Client: The target is a DUF4347 domain-containing protein, possibly just one domain of it. What is the site like?

Consultant: It combines strands, their neighbouring loops and a helical stretch, offering both aromatic side chains and polar groups. All structures and binding outcomes here are computed predictions, not measurements.

Client: Here is the target sequence: MKGKSLLFAGKMVFTSGNISFMPKSGEKSLFASYIKNRSDIDPNGMYDVVAHGSWNEIEVASGGKNYRLDARHAAKLIRKQPGFKKAKAIRLLSCNTGSRDDGFAQHLANALGKPVYAPNMTIYCYPNGVYWISDNGRRGVFLKFIPGGIKHGRK

The starting design is an 84-residue helical minibinder: QNEKNKLLKKFLKIVDEIYEDVEDEEIEKLLIKLIEKLAKVLFDPENGIEFEKLKKKLFKKSGKKQRKKLRKAFKFVKKLFKAI

The two are predicted to dock like this:
Amino acid sequence: MKGKSLLFAGKMVFTSGNISFMPKSGEKSLFASYIKNRSDIDPNGMYDVVAHGSWNEIEVASGGKNYRLDARHAAKLIRKQPGFKKAKAIRLLSCNTGSRDDGFAQHLANALGKPVYAPNMTIYCYPNGVYWISDNGRRGVFLKFIPGGIKHGRK
Amino acid sequence: QNEKNKLLKKFLKIVDEIYEDVEDEEIEKLLIKLIEKLAKVLFDPENGIEFEKLKKKLFKKSGKKQRKKLRKAFKFVKKLFKAI
Repeated sequence: MKGKSLLFAGKMVFTSGNISFMPKSGEKSLFASYIKNRSDIDPNGMYDVVAHGSWNEIEVASGGKNYRLDARHAAKLIRKQPGFKKAKAIRLLSCNTGSRDDGFAQHLANALGKPVYAPNMTIYCYPNGVYWISDNGRRGVFLKFIPGGIKHGRK
Repeated sequence: QNEKNKLLKKFLKIVDEIYEDVEDEEIEKLLIKLIEKLAKVLFDPENGIEFEKLKKKLFKKSGKKQRKKLRKAFKFVKKLFKAI
């Protein structure tokens, strides 16, 4: 029926957990407040991580400040979260974290020993939780990163 | 908020239906740009001029079947803007 779709939609499935590293207020909190309303399917018990991101870092809000963490430091925070051990994979709801083969998502997968799904470009979300991946009219996707890929010093 | 969410859902359903059916890469690109720009308009109404330009361009490039669906979708957006 649907050969292709612009929006992420599907049956709701319970995730193994989730965490948001975004600020709790202000303009930088809006994506987190919107994406929490998502209803898309997560069939493999993924652990969702919401954060502002780039090709090689995520931002973590703490104590009124934003810190930029590479994948190794982010892994330490994620590893400690309730529900992480049960998760079969990580899904990064975080712009551009999958935009390069040797970037944040691959290093996070290596550090956590779990597959990581990450957007290859910008992720947009409406207030009702409907979201998609695109950049200036170009369709994006979640890419899957397997532990042990891109052997650049095993970071 | 409930009314705005319902209008958004109806609009997006139609856009997704058109996207699923079209084979024209330019129309696909315009549909994506339309929802990107709408997201920006919901944050800052000054983007409304660019959104209206995209509506017109998309309508012009679309076939008869798609135009019928687009008219319906544009009605939902019009109602959405009034609800703001």

Each trial alters the best design so far, the parent. First, characterise the outcome of binder Asp16 to Asn, in helix 1.

Consultant: Binding is predicted to be impaired. Asn keeps the hydrogen bonds to target Ser5 and the Leu6 backbone, but no longer packs against Ser5. Losing that fit, or the negative charge near the target's lysine-rich N-terminus, may be the cost.

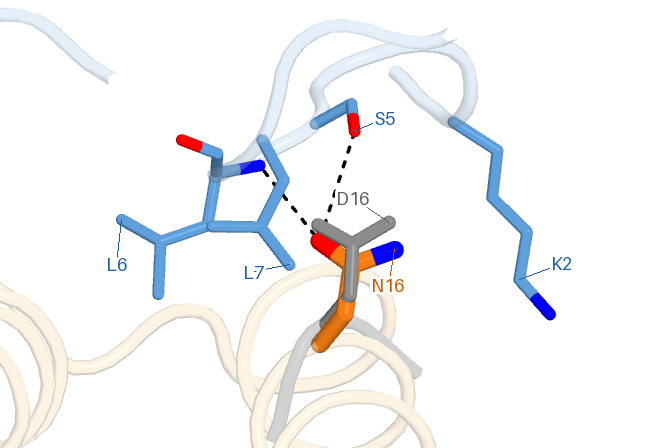
Asp16 to Asn beside target Ser5 and Leu6, with the old side chain gray, the new one orange and target residues blue. Each close-up shows one of several predicted models, with close polar atoms joined by dashes; the description keeps to bonds found in a majority of the models.

Client: How do Ile32 to His and Leu38 to Ser, both in helix 2, alter recognition?

Consultant: Predicted recognition worsens sharply, with no reliable bound arrangement. In the parent, Ile32 lies against target Leu6, Gly137 and Arg139, and Leu38 against target Tyr126. Both changes make a greasy contact more polar, so either could be responsible.

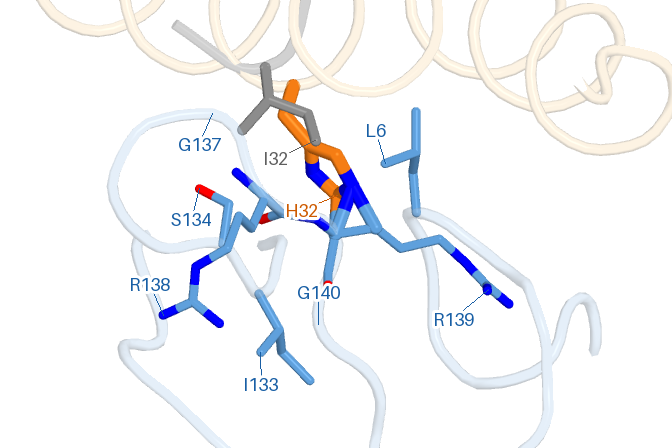
Ile32 to His, with target Leu6, Gly137 and Arg139.

Client: Evaluate Ile32 to Phe alone: better binder, worse or equivalent?

Consultant: A worse binder, by prediction. The ring keeps isoleucine's partners and also reaches target Trp132 and Ser134. Touching more need not mean fitting better, and a compact branched side chain probably sits more comfortably against this loop.

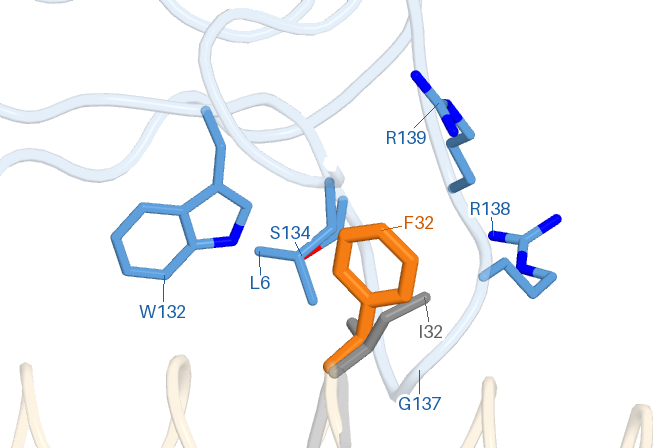
Ile32 to Phe, with target Leu6, Trp132, Ser134, Gly137 and Arg139.

Client: Would Phe43 to Tyr, late in helix 2, raise or lower binding?

Consultant: It is expected to raise it, so Tyr43 is carried forward. Both rings rest against Leu30 on the target's helix, so the contacts don't explain the gain. The hydroxyl may suit a partly exposed edge of the interface.

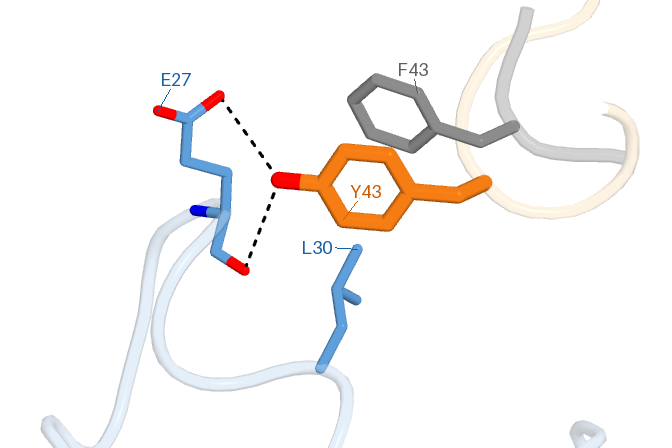
Phe43 to Tyr, with target Glu27 and Leu30.

Client: Does Leu31 to Gln, in helix 2, together with Tyr43 to Phe damage the interface?

Consultant: Yes, predicted binding suffers badly, and no dependable complex emerges. Phe43 merely restores the starting residue, which did dock against target Leu30, so suspicion falls on Gln31. Leu31 only grazes target Leu6, but may help hold the binder's helices together.

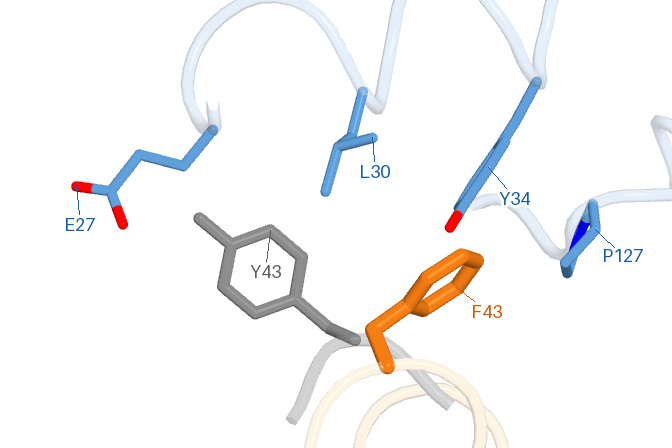
Tyr43 to Phe, with the variant overlaid on the earlier design's pose near target Leu30 and Tyr34.

Client: How do Ala39 to Asn, in helix 2, and Tyr43 to Ile affect the bound state?

Consultant: The modelled bound state is destabilised. Asn39 keeps alanine's contact with target Tyr126, adds Trp132 and hydrogen bonds to the Cys125 backbone, while Ile43 still meets target Leu30. However, binder Glu36 loses a hydrogen bond to the target's Asp135 backbone, and binder Leu42 leaves target Pro127. The helix may be nudged out of place, though neither change can be singled out.

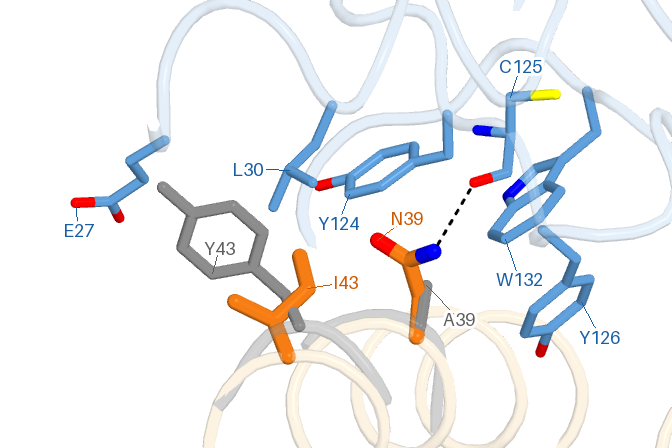
Ala39 to Asn and Tyr43 to Ile, with target Leu30, Cys125, Tyr126 and Trp132.

Client: Characterise the outcome of Leu38 to Ala.

Consultant: Predicted binding is severely impaired. Alanine still touches target Tyr126, but binder Asn5 loses its contact with target Asn128. A methyl group presumably covers too little of the tyrosine ring, and may also support helix 1 less well.

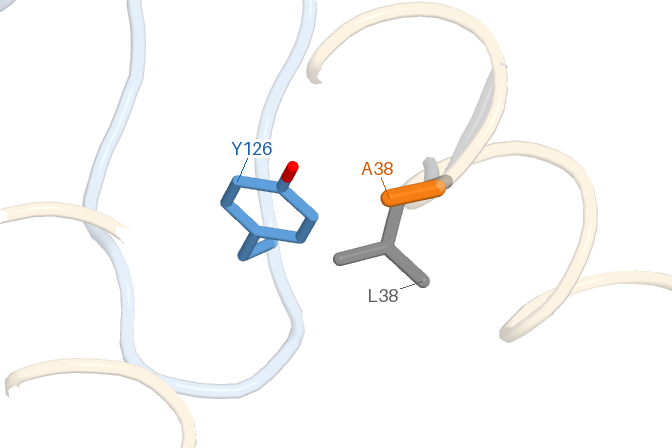
Leu38 to Ala, with target Tyr126.

Client: How does Glu36 to Thr, midway along helix 2, alter recognition?

Consultant: It worsens greatly in the prediction. Glutamate lies against target Tyr124 and Asn136 and hydrogen bonds to Ser134 and the backbone of Asp135, Asn136 and Gly137. Threonine keeps Tyr124 and bonds to target Trp132 instead, but abandons the loop. It appears too short to replace a carboxylate cradled by backbone groups.

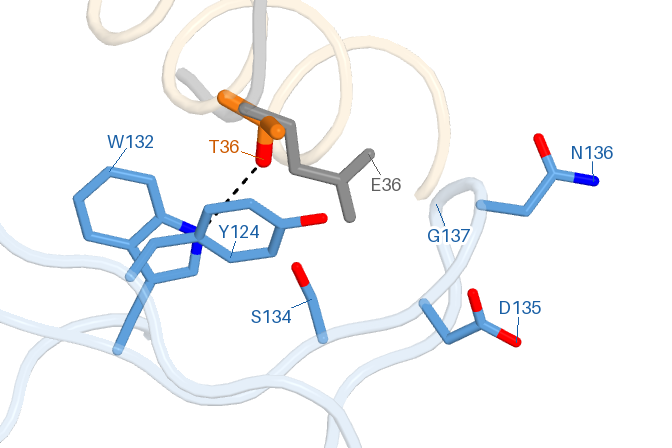
Glu36 to Thr, with target Tyr124, Trp132 and Ser134 through Gly137.

Client: Evaluate Ile35 to Phe, also in helix 2, with Glu36 to Ile.

Consultant: A far worse predicted binder, without a credible docked position. The parent's Ile35 nestles against target Leu6 and Trp132, its backbone bonded to Tyr126. Phenylalanine might crowd that spot, but Ile36 cannot make glutamate's side-chain hydrogen bonds, which could alone account for the loss.

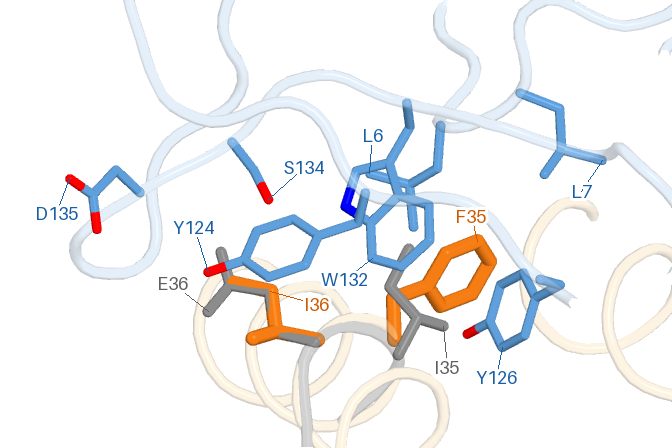
Ile35 to Phe and Glu36 to Ile, with target Leu6, Tyr126, Trp132 and Ser134.

Client: Would Ala39 to Met raise or lower binding?

Consultant: Lower it steeply, most likely, as the complex is no longer confidently modelled. Alanine sits directly against target Tyr126. Together with the Asn39 trial, this suggests the helix approaches too closely here for a larger side chain.

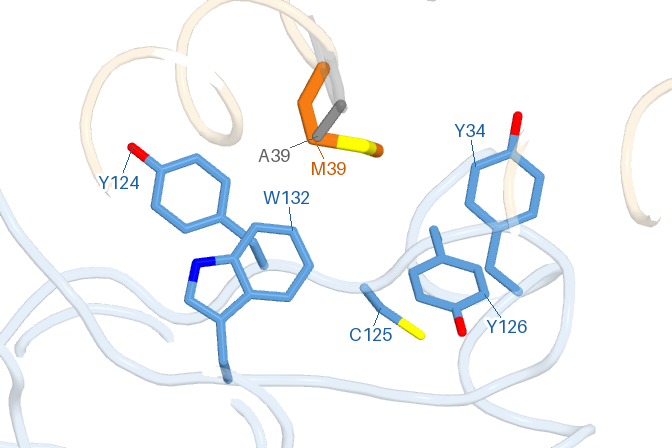
Ala39 to Met, with target Tyr124, Tyr126 and Trp132.

Client: Do Tyr19 to Lys, in helix 1, and Glu28 to Asn, in helix 2, damage the interface?

Consultant: Yes, predicted binding suffers heavily, and the binder's placement becomes uncertain. Tyr19 lies along target Lys4, Ser5 and Leu6, while Glu28 forms a salt bridge with Lys4. Removing the acid and adding a positive charge nearby plausibly repels that lysine, but the effects can't be separated.

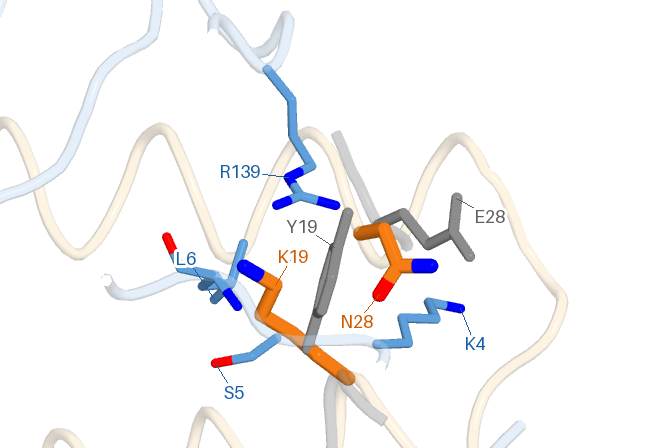
Tyr19 to Lys and Glu28 to Asn, with the variant overlaid on the earlier design's pose near target Lys4, Ser5 and Leu6.

Client: What is the impact of Tyr43 to Gln on the bound state?

Consultant: It is predicted to be essentially unaltered, and Tyr43 stays. Glutamine only brushes target Leu30 and Tyr34, and binder Leu42 slips off target Pro127. A ring seems dispensable here, and a polar tip may be what lets both residues do well.

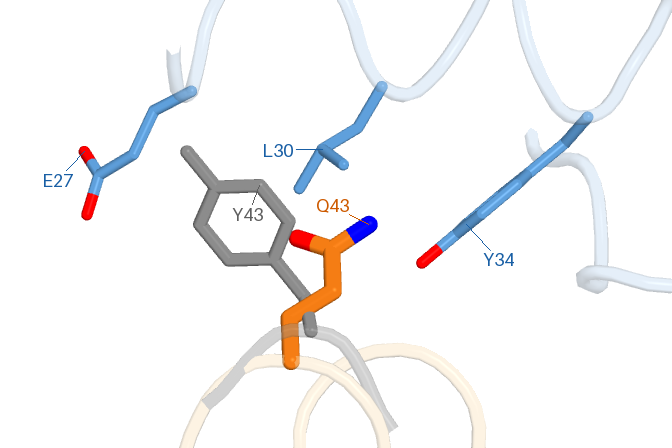
Tyr43 to Gln, with target Leu30 and Tyr34.

Client: Characterise the outcome of Ile35 to Met.

Consultant: Predicted binding improves, and Met35 joins the parent. It keeps target Leu6, Trp132 and the backbone bond to Tyr126, and adds Leu7. Binder Ala39 now meets target Tyr124, while binder Leu42 and Tyr43 gain hydrogen bonds to target Tyr34 and Cys125 respectively. The flexible, unbranched chain may let the whole helix settle better.

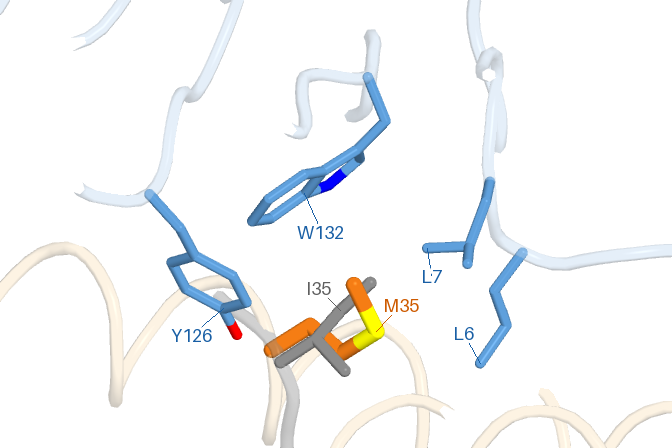
Ile35 to Met, with target Leu6, Leu7, Tyr126 and Trp132.

Client: How do Lys29 to Arg and Lys33 to Ile, early in helix 2, alter recognition?

Consultant: Recognition is predicted to improve, and both are kept. Arg29 still leans on target Gly137 and adds a hydrogen bond to the Asn136 backbone. Ile33 covers target Asn136 and Gly137 as lysine did, but without a charge. The new bond or the nonpolar cover could each help, and neither is tested alone.

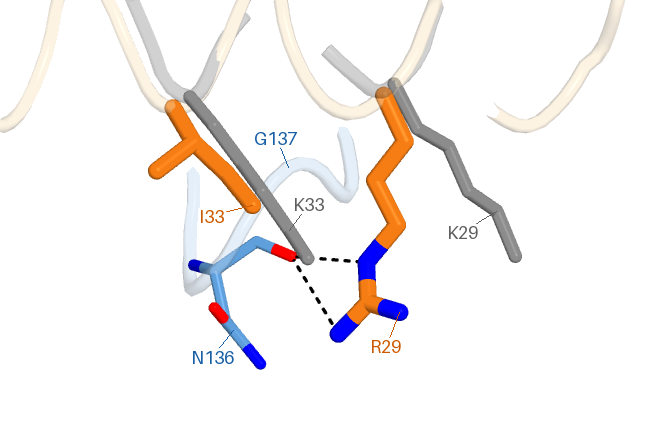
Lys29 to Arg and Lys33 to Ile, with target Asn136 and Gly137.

Client: Evaluate Leu42 to Phe, in helix 2.

Consultant: Equivalent in the prediction, so Leu42 stays. Phenylalanine retains target Tyr126, Pro127 and the backbone bond to Tyr34, and also packs against Tyr34. Meanwhile binder Asn5 and Leu8 lose target Asn128 and Pro127 respectively, so gains and losses may cancel.

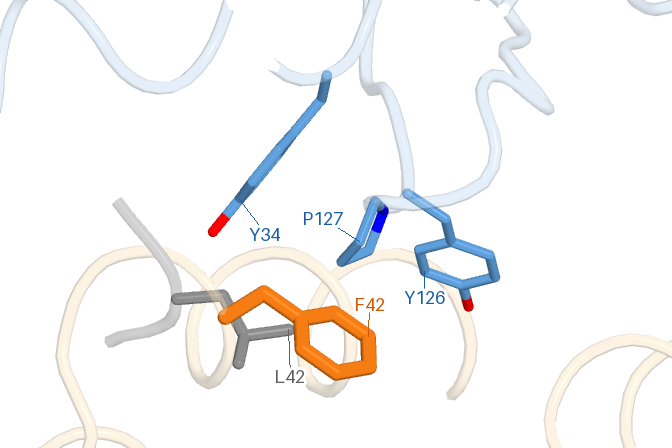
Leu42 to Phe, with target Tyr34, Tyr126 and Pro127.

Client: Would Phe59 to Tyr, in helix 3, raise or lower binding?

Consultant: Neither; predicted binding is about the same, and the parent stands. Neither ring touches the target consistently, so the hydroxyl has no evident partner there.

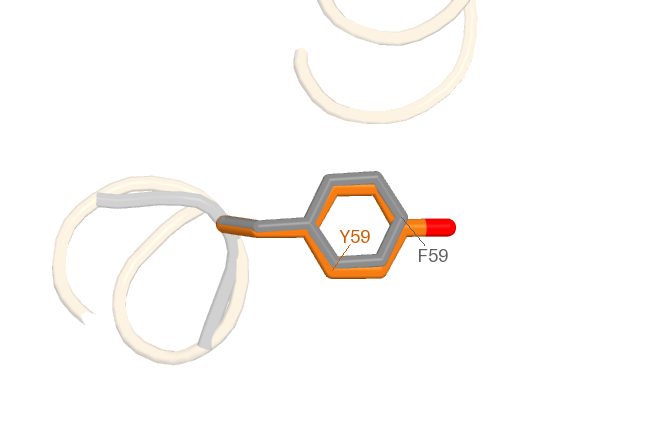
Phe59 to Tyr, with the old binder overlaid on the new pose and no target residue close enough to draw.

Client: Does binder Lys6 to Arg, in helix 1, damage the interface?

Consultant: No, binding likely holds, though the change isn't adopted. It preserves the charge at a position without lasting target contact. Binder Phe11 gains a contact with target Tyr126, to no apparent benefit.

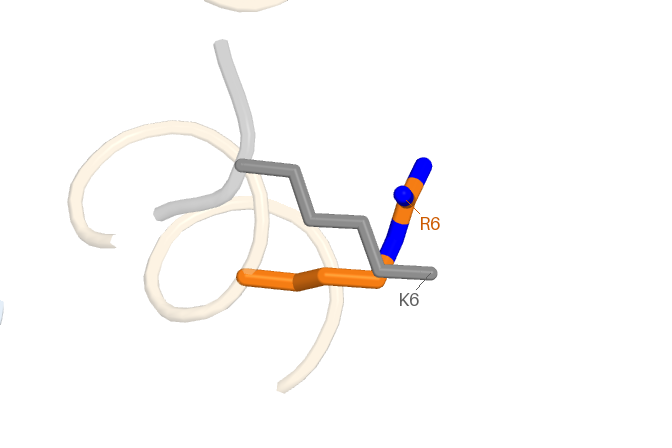
Binder Lys6 to Arg, with no target residue close enough to draw.

Client: What does Ile84 to Leu, at the binder's C-terminus, do to the bound state?

Consultant: The modelled state is unaltered, and Ile84 remains. Both are similar hydrophobic residues, and neither engages the target.

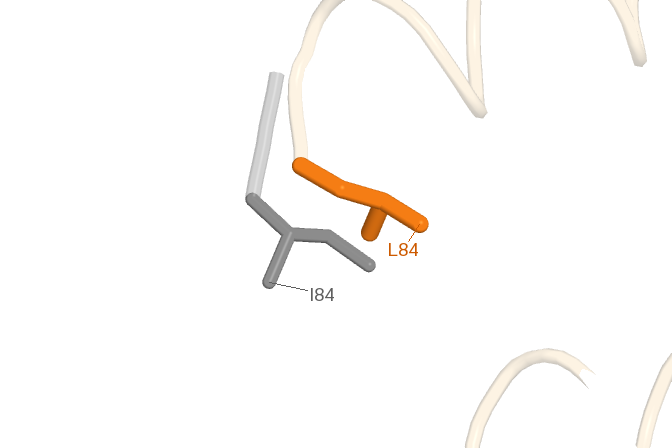
Ile84 to Leu, with no target residue close enough to draw.

Client: Characterise Asp16 to Asn combined with Leu42 to Phe.

Consultant: Predicted binding is about unchanged, so neither is kept. Phe42 again adds packing against target Tyr34 while binder Leu8 loses target Pro127. In this parent, position 16 has no stable target contact with either residue, which probably explains why Asn no longer costs anything.

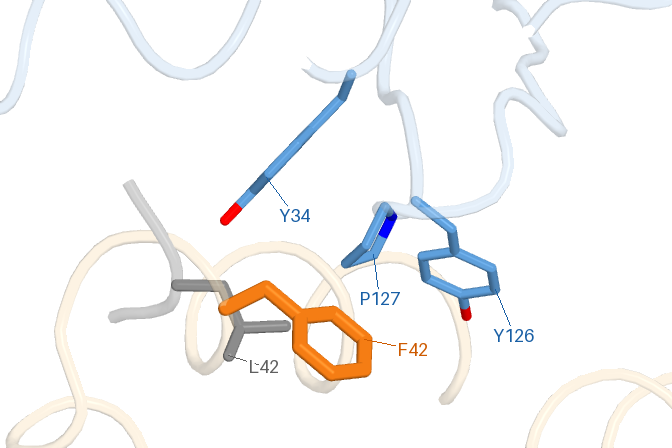
Leu42 to Phe, with target Tyr34, Tyr126 and Pro127.

Client: Which design is best overall?

Consultant: The one carrying Arg29, Ile33, Met35 and Tyr43. It is predicted to bind far better than the start, with a confidently modelled interface.

Its sequence is: QNEKNKLLKKFLKIVDEIYEDVEDEEIERLLIILMEKLAKVLYDPENGIEFEKLKKKLFKKSGKKQRKKLRKAFKFVKKLFKAI

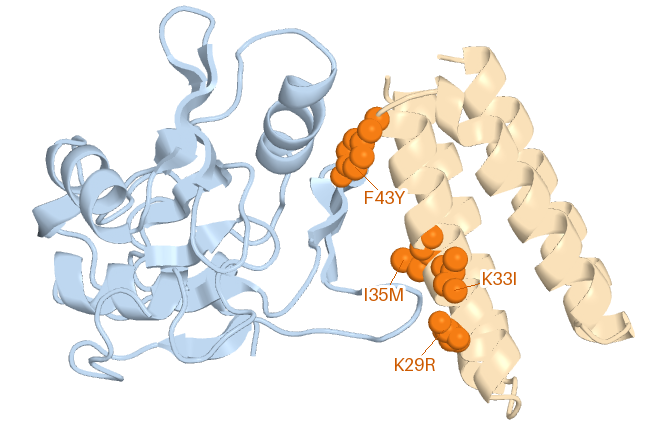
The final complex, with the target pale blue, the binder pale orange and side chains that differ from the start as orange spheres.

Client: What does this target want from a binder?

Consultant: The predictions favor an interface carried by helix 2, with binder Leu8 and Leu12 helping to cover target Tyr126. Around that tyrosine they favor leucine's bulk at 38, a small alanine at 39 and leucine or phenylalanine at 42, plus flexible methionine at 35 against target Trp132. The target's loop from Ser134 to Gly137 suits glutamate at 36, compact isoleucine at 32, and Arg29 paired with Ile33. Position 43 does best with a polar-tipped residue, tyrosine or glutamine.

They disfavor replacing Glu36, shrinking Leu38, enlarging Ala39 or putting a ring at 32. Making Leu31 polar also looks risky, as does changing Tyr19 and Glu28 together, and conservative changes away from the interface offer little.